The surface covered by this nanobody centred on an acidic helix and an adjoining loop of the target, a barstar family protein from Quatrionicoccus australiensis.

Target sequence: MPQHAPKKSLASGLFHFLPVDRPGIEKIARQHGSRLLAVDLGHAGSRELVLHTLGQALAFPDWYGANFDALHDCLADEEWRGKCGSIVLISGLTTLRKTDPDAYTTLLEVLSSAAHIADAKHPLWLLLDAPAPGASPLPVA

Starting nanobody: EVQLVESGGGLVQAGESLRLSCAASGSIAGFFVTGWYRQPPGKQREGVAAIYRDGETSYAESVKGRFAISKANAKNTVYLQMNSLRPEDTAVYYCKVRDRYASYWGQGTQVTVSS

Predicted complex (target, then binder):
């Protein structure tokens, strides 16, 4: 059987993007059929508010426990990520960084861990609107 | 690899109680999430209850107040106490544990609630 010419899928991961990248991100989501979600954490100055806001914006199921282990579990769920994967735009983390830096560090570790274990069939791209530890520049052209 | 075996399912009448057990082949103390899911006839599998490393619990709204999850780390066992059962609780019930790399699932136990 002839090998299908492999589409190089973007590796799942935690990245940061610039405002100029946003139209390209939207185009890639349409072309790949990936779900595109956006969450604004600019009002969230505590771990509790961040976890609650993420659960609502990402439409986690009603049994989501709103803690970092629950966040990791929901992001790691291939059923939630969907057949063509999910792209999540996260903005406003400066607030948490300033008001609860330990929660900010933990959040980044959870996001990175969940994205790195996502398989190629159900990829997860977590895109921050600013540089952050563990977030590489978005690799698109 | 962790093996999980559920038990305690059966046929009961509405309003009665059942207690499900899930025995793990190894330690469950370090798993991020331990939980129960169910698959009603002809429907997708759905979450029922979870217990996390810090001992916090969460429940689907449809079972809150009626079901209670617990675990006994020394016995490598997780439990689901199901009270005030309703016919809509009829499903195959699965336990699941999750570490940083993977989820592990049991084979399921049937719960049937007659009216």
């Amino acid at each position: 059987m002839p090998q299908h010419a492999p589409k190089k899928s973007l590796a799942s991961g935690l990245f940061h993007f610039l405002p100029v990248d946003r139209p390209g991100i939207e185009k890639i989501a349409r072309q790949h059929g990936s779900r595109l979600l956006a969450v604004d954490l600019g009002h969230a100055g505590s771990r509790e508010l961040v976890l609650h806001t993420l659960g609502q914006a990402l439409a986690f199921p009603d049994w989501y426990g709103a803690n970092f282990d629950a966040l990791h579990d929901c992001l790691a769920d291939e059923e939630w990520r969907g057949k063509c994967g999910s792209i999540v735009l996260i903005s406003g983390l400066t607030t948490l960084r300033k008001t609860d830096p330990d929660a900010y560090t933990t959040l980044l570790e959870v996001l990175s861990s969940a994205a790195h274990i996502a398989d190629a069939k159900h990829p997860l791209w977590l895109l921050l609107d600013a540089p952050a530890p563990g977030a590489s520049p978005l690799p698109v052209a | 690899e962790v093996q999980l075996v559920e038990s305690g399912g059966g046929l009961v009448q509405a309003g009665e109680s059942l207690r499900l057990s899930c025995a793990a082949s190894g330690s469950i103390a370090g798993f991020f999430v331990t939980g129960w899911y169910r698959q009603p006839p002809g429907k997708q599998r759905e979450g029922v209850a979870a217990i996390y490393r810090d001992g916090e619990t969460s429940y689907a709204e449809s079972v809150k107040g009626r079901f209670a999850i617990s675990k006994a780390n020394a016995k490598n066992t997780v439990y689901l106490q199901m009270n005030s059962l309703r016919p809509e609780d009829t499903a195959v019930y699965y336990c699941k544990v999750r570490d940083r790399y993977a989820s592990y699932w049991g084979q399921g136990t049937q719960v049937t609630v007659s009216s």

All structures and effects on binding were computed, and none was measured. Residues are numbered sequentially along each chain, not by an antibody scheme.

At the start, binder Arg53 formed a salt bridge with target Asp69, while binder Lys96 and Arg98 both paired with target Asp73. Binder Phe32 and Val33 rested on the same helix. The target loop, from Asp62 to Asn67, met binder Tyr37, Tyr52, Glu56, Ser58 and Glu61. Each mutant was built on the best design so far, called the template, and all mutations were in the binder.

## Mutant 1: positions 52 and 96

With asparagine in place of Tyr52 and arginine in place of Lys96, predicted affinity was far lower than the template's. In CDR2, Tyr52 had lain against target Gly65, Asn67 and Ala70 and hydrogen-bonded to the Gly65 backbone. Lys96, in CDR3, had paired with target Asp73. Asparagine cannot cover a ring's area, but the mutant could not be placed reliably, leaving the cause uncertain.

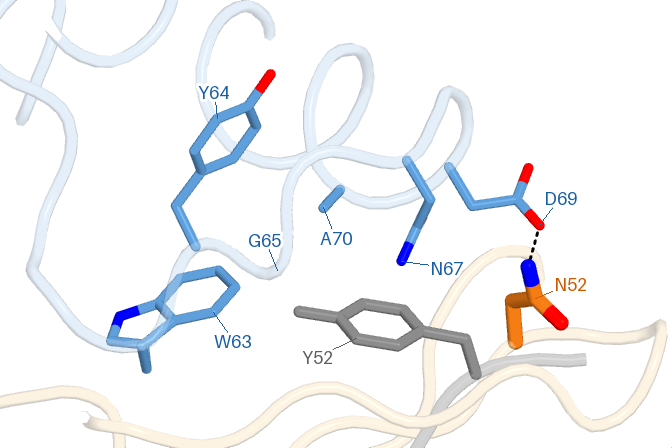
Asparagine (orange) in place of binder Tyr52 (gray), with target residues including Gly65, Asn67 and Ala70 in blue. Dashes in these pictures mark polar contacts in a single prediction; some don't hold up in repeat predictions, and the text doesn't count them.

## Mutant 2: positions 52 and 59

Engineered into the template, leucine in place of Tyr52 and aspartate in place of Tyr59 greatly loosened modelled binding. No dependable binding geometry emerged. Leucine lacks the ring and hydroxyl that Tyr52 had used. Tyr59, also in CDR2, had only grazed target Asp62 and Trp63, but a negative charge there may have been repelled.

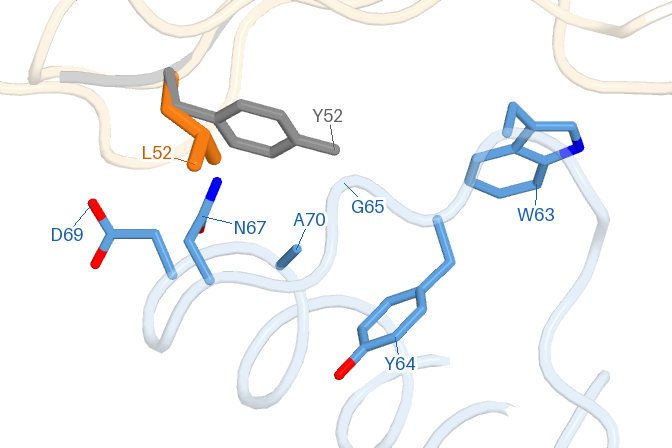
Leucine in place of binder Tyr52, overlaid on the template's pose, with target Gly65, Asn67 and Ala70.

## Mutant 3: positions 59 and 98

Introducing histidine in place of Tyr59 and tyrosine in place of Arg98 sharply lowered predicted binding. Arg98, in CDR3, had leaned on target Asp73 and formed a salt bridge that neutral tyrosine cannot make. This offered a plausible cause, although the mutant's contacts remained unresolved.

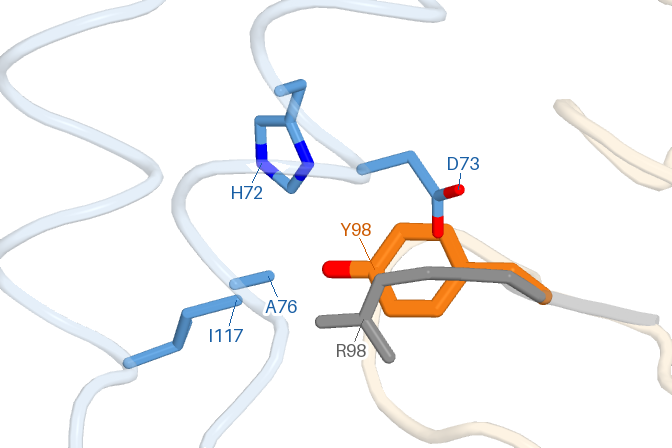
Tyrosine in place of binder Arg98, overlaid on the template's pose, with target His72 and Asp73.

## Mutant 4: positions 53 and 98

With tyrosine in place of Arg53 and asparagine in place of Arg98, the target was predicted to find the binder a much looser partner. The arginines, in CDR2 and CDR3, had paired with target Asp69 and Asp73, respectively. No trustworthy complex was obtained, probably because two charges complementing the acidic helix were gone.

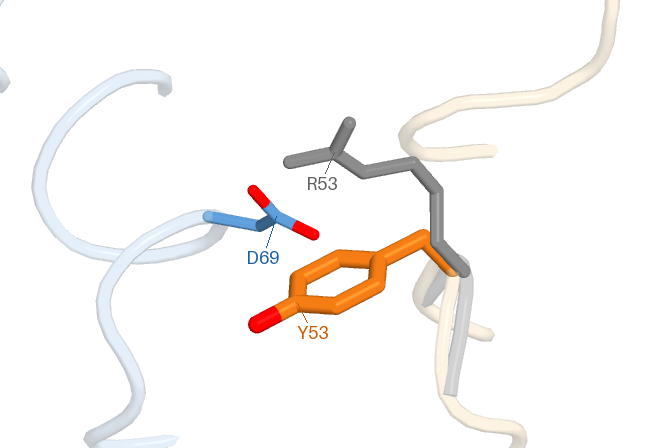
Tyrosine in place of binder Arg53, overlaid on the template's pose, with target Asp69.

## Mutant 5: positions 54 and 59

Given asparagine in place of Asp54 and serine in place of Tyr59, the mutant was expected to surpass the template in binding. Contacts at these CDR2 positions did not explain the gain: residue 54 had no lasting partner in either form, and serine brushed target Asp62 and Trp63 as tyrosine had. Removing a negative charge may have suited the acidic surface. Both mutations were carried forward.

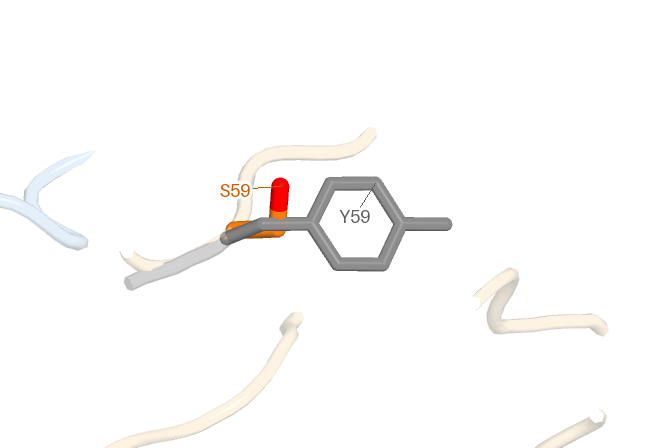
Serine in place of binder Tyr59, with no target residue near enough to draw.

## Mutant 6: positions 33 and 103

Once it carried serine in place of Val33 and isoleucine in place of Ser103, the binder was predicted to bind more tightly. In CDR1, valine's packing against target Asp69 and Asp73 gave way to a hydrogen bond with Asp73, a natural pairing of hydroxyl and carboxylate. In CDR3, previously unengaged position 103 gained nonpolar contact with target Ala76 and Ile117.

In the binder's framework, Gln44 gained a hydrogen bond to target Glu79, and Arg45 gained packing there and a salt bridge to target Asp77. Binder Phe32 lost its packing, and Tyr52 its hydrogen bond. Either mutation could have driven the improvement, and both entered the template.

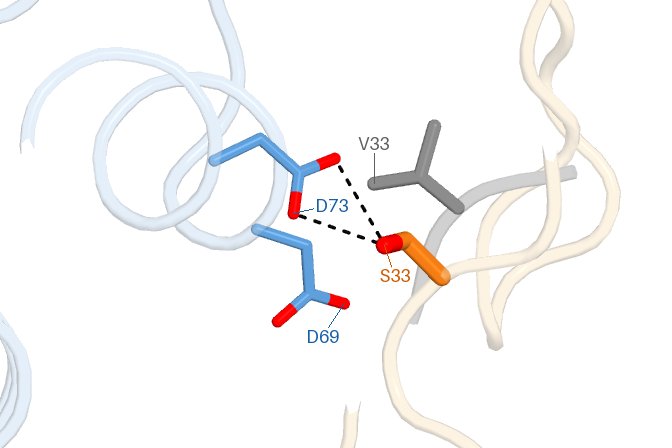
Serine in place of binder Val33, with target Asp69 and Asp73.

## Mutant 7: positions 34 and 55

With methionine in place of Thr34 and aspartate in place of Gly55, computed affinity was about the same as the template's. Neither position, in CDR1 and CDR2 respectively, engaged the target steadily before or after. Added negative charge was thus apparently not always costly. The template was kept.

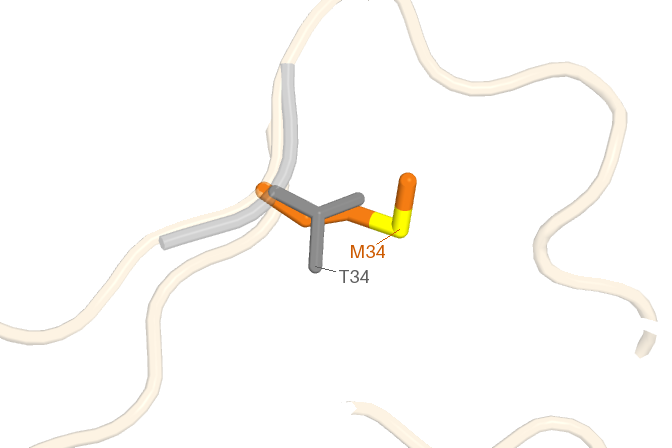
Methionine in place of binder Thr34, with no target residue near enough to draw.

## Mutant 8: positions 99 and 102

Built into the template, asparagine in place of Asp99 and isoleucine in place of Ala102 tightened predicted binding. Both original CDR3 residues had skimmed target Ile117, and afterwards only residue 102 did. Elsewhere, binder Arg100 gained a backbone hydrogen bond to target His72, and binder Glu61 settled against target Asp62. The benefit may have been indirect, through loop shape or reduced negative charge. This mutant became the template.

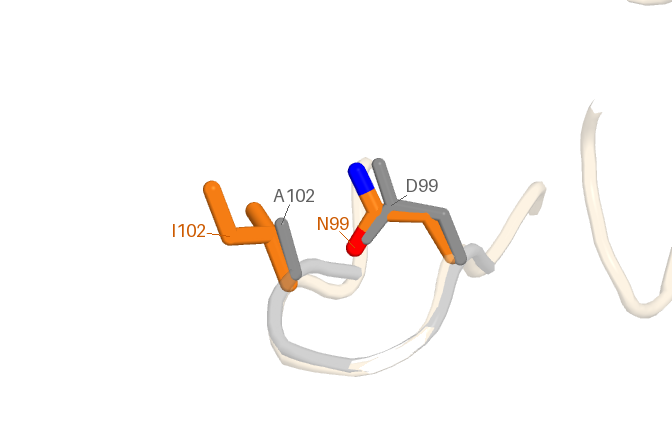
Isoleucine in place of binder Ala102 and asparagine in place of Asp99, with no target residue near enough to draw.

## Mutant 9: positions 52 and 100

Introducing leucine in place of Tyr52 and valine in place of Arg100 greatly lowered modelled binding. Tyr52 had covered target Asn67, Asp69 and Ala70, and Arg100 had made its backbone bond to target His72. Leucine may have fitted poorly, or branched valine may have distorted CDR3, but the complex was too uncertain to tell.

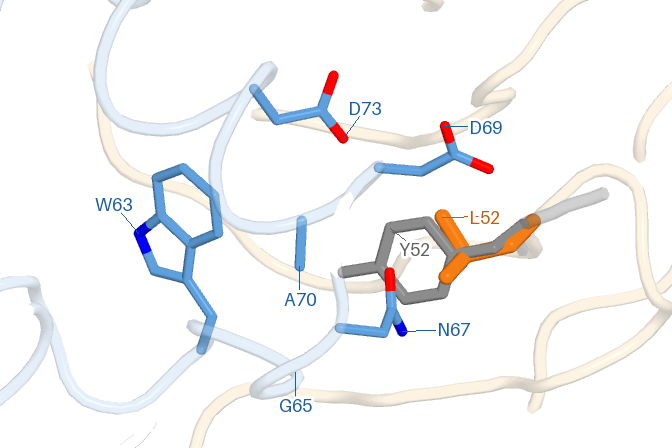
Leucine in place of binder Tyr52, overlaid on the template's pose, with target Asn67, Asp69 and Ala70.

## Mutant 10: positions 53 and 98

Lysine in place of Arg53 and isoleucine in place of Arg98 made the binder a far looser predicted partner. Lysine kept the charge at 53 but lost the salt bridge to target Asp69. Arg98 had paired with target Asp73, hydrogen-bonded to His72 and the Asp69 backbone, and lain against His72 and Ile117. Isoleucine offered only packing on target His72 and Asp73, and new packing by binder Phe32 and Ser33 evidently did not compensate.

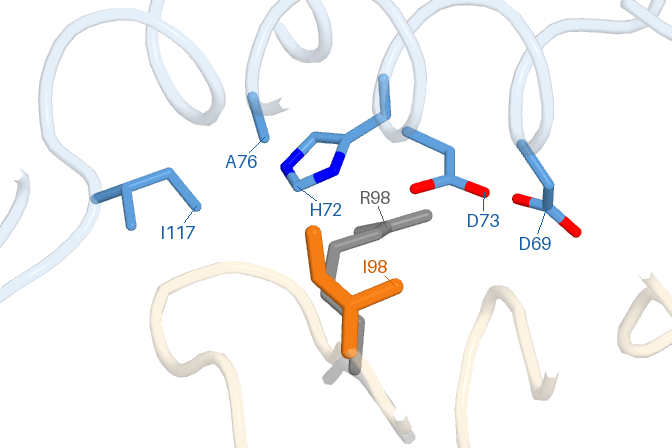
Isoleucine in place of binder Arg98, with target Asp69, His72 and Asp73.

## Mutant 11: positions 52 and 102

Given histidine in place of Tyr52 and leucine in place of Ile102, the mutant was expected to fall far short of the template in binding. Its placement on the target was unreliable. Because Ile102 had made only marginal contact, the likelier cause was that histidine's smaller, more polar ring could not reproduce tyrosine's packing.

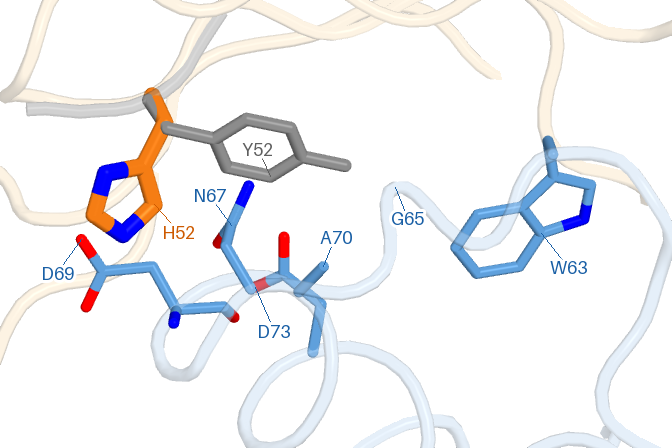
Histidine in place of binder Tyr52, overlaid on the template's pose, with target Asn67, Asp69 and Ala70.

## Mutant 12: positions 32 and 58

Once it carried threonine in place of Phe32 and alanine in place of Ser58, the binder was predicted to bind much more loosely. Position 32, in CDR1, was peripheral in both forms. In CDR2, alanine lacked a hydroxyl, and serine's hydrogen bond to the target Trp63 backbone disappeared. Binder Arg100 also lost its backbone bond and Tyr101 its packing, suggesting a wider disturbance.

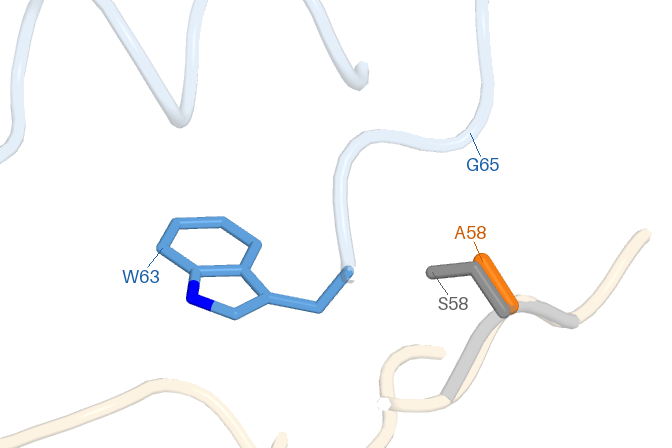
Alanine in place of binder Ser58, with target Trp63 and Gly65.

## Mutant 13: positions 101 and 103

With valine in place of Tyr101 and threonine in place of Ile103, computed affinity was far below the template's. Tyr101 had rested on target Ser113 and His116, whereas valine scarcely reached Ile117. Threonine gave up isoleucine's contact with target Ala76 and Ile117, and binder Arg45 lost a salt bridge, by then with target Glu78. The smaller CDR3 side chains probably could not span this patch.

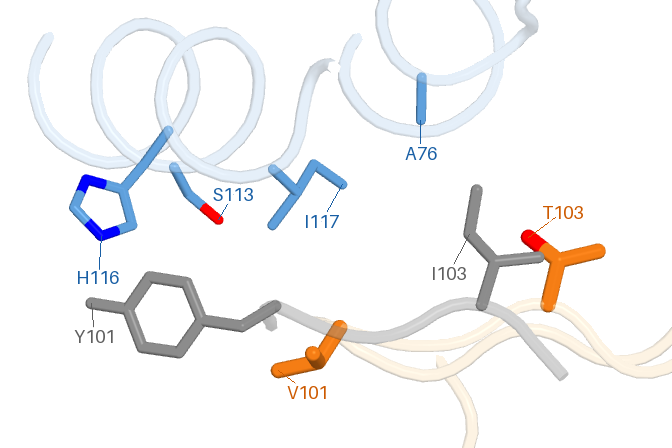
Valine in place of binder Tyr101 and threonine in place of Ile103, with target Ala76, Ser113, His116 and Ile117.

## Mutant 14: positions 32 and 98

Engineered into the template, lysine in place of both Phe32 and Arg98 loosened predicted binding. Residue 32 stayed peripheral. Lys98 kept the salt bridge to target Asp73 and the hydrogen bond to His72, but not the bond to the Asp69 backbone. Binder Lys96 lost its salt bridge and Tyr101 its packing. The retained charge may explain why the setback was smaller than in other Arg98 mutants.

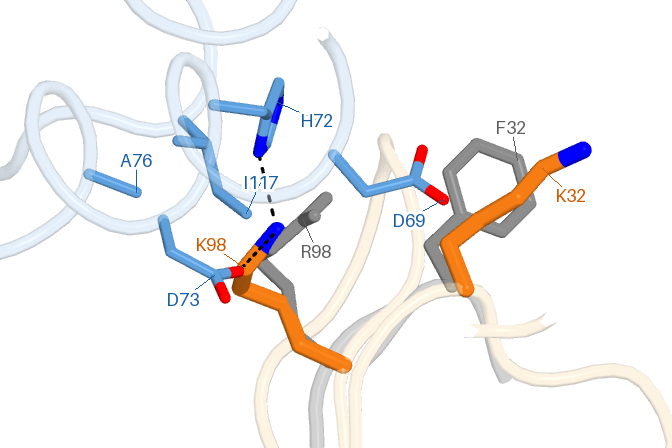
Lysine in place of binder Arg98 and Phe32, with target Asp69, His72 and Asp73.

## Mutant 15: positions 100 and 103

Introducing leucine in place of Arg100 and alanine in place of Ile103 steeply lowered modelled binding. Leucine preserved the backbone bond to target His72 and added contacts with Ser113. Alanine no longer reached target Ala76 or Ile117, and binder Lys96 lost its salt bridge. Shortening residue 103 therefore seemed the more probable cause.

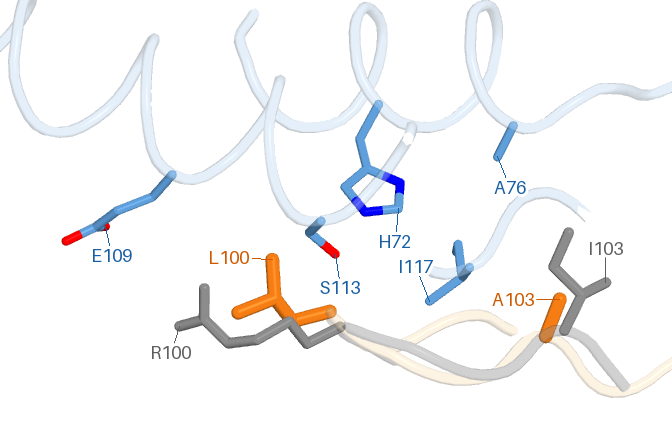
Leucine in place of binder Arg100 and alanine in place of Ile103, with target His72, Ala76, Ser113 and Ile117.

## Mutant 16: positions 96 and 101

With asparagine in place of Lys96 and phenylalanine in place of Tyr101, the target was predicted to find the binder a much weaker partner. Short, neutral asparagine lost the salt bridge to target Asp73. Phenylalanine, despite its ring, no longer lay against target Ser113 and His116, and binder Tyr52 and Arg98 each shed some packing. The two mutations' effects could not be separated.

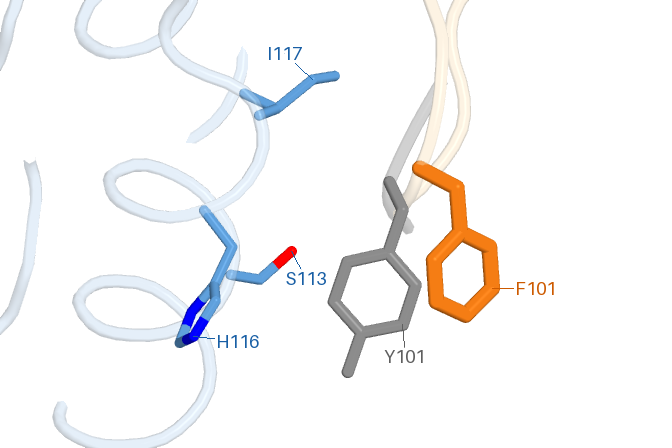
Phenylalanine in place of binder Tyr101, with target Ser113, His116 and Ile117.

## The final design and the target's preferences

Mutant 8 was the best design overall, with a confidently modelled interface and far better predicted binding than the start. It had acquired Ser33, Asn54, Ser59, Asn99, Ile102 and Ile103.

Final sequence: EVQLVESGGGLVQAGESLRLSCAASGSIAGFFSTGWYRQPPGKQREGVAAIYRNGETSSAESVKGRFAISKANAKNTVYLQMNSLRPEDTAVYYCKVRNRYIIYWGQGTQVTVSS

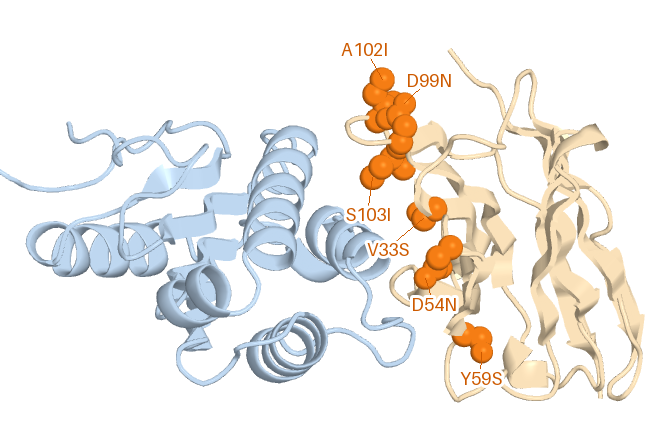
The final complex, with the target pale blue, the binder pale orange and side chains that differ from the start as orange spheres.

Because mutations came in pairs, preferences at single positions remained inferences. The predictions favored positive charge facing the acidic helix: binder Arg53 at target Asp69, and binder Lys96 and Arg98 at target Asp73, supported by the hydroxyl of Ser33. Along the target loop, they favored tyrosine at binder position 52 and a hydrogen-bonding serine at 58. Toward target Ala76, Ser113, His116 and Ile117, they favored tyrosine at binder position 101 and a bulky nonpolar residue at 103. Framework residues Tyr37, Gln44, Arg45 and Glu61 completed the interface but were never varied.

The predictions argued against removing the positive charges at 53, 96 and 98, treating lysine as equivalent to arginine, replacing Tyr52 or Tyr101 even with another ring, dropping the hydroxyl at 58, or shrinking residue 103.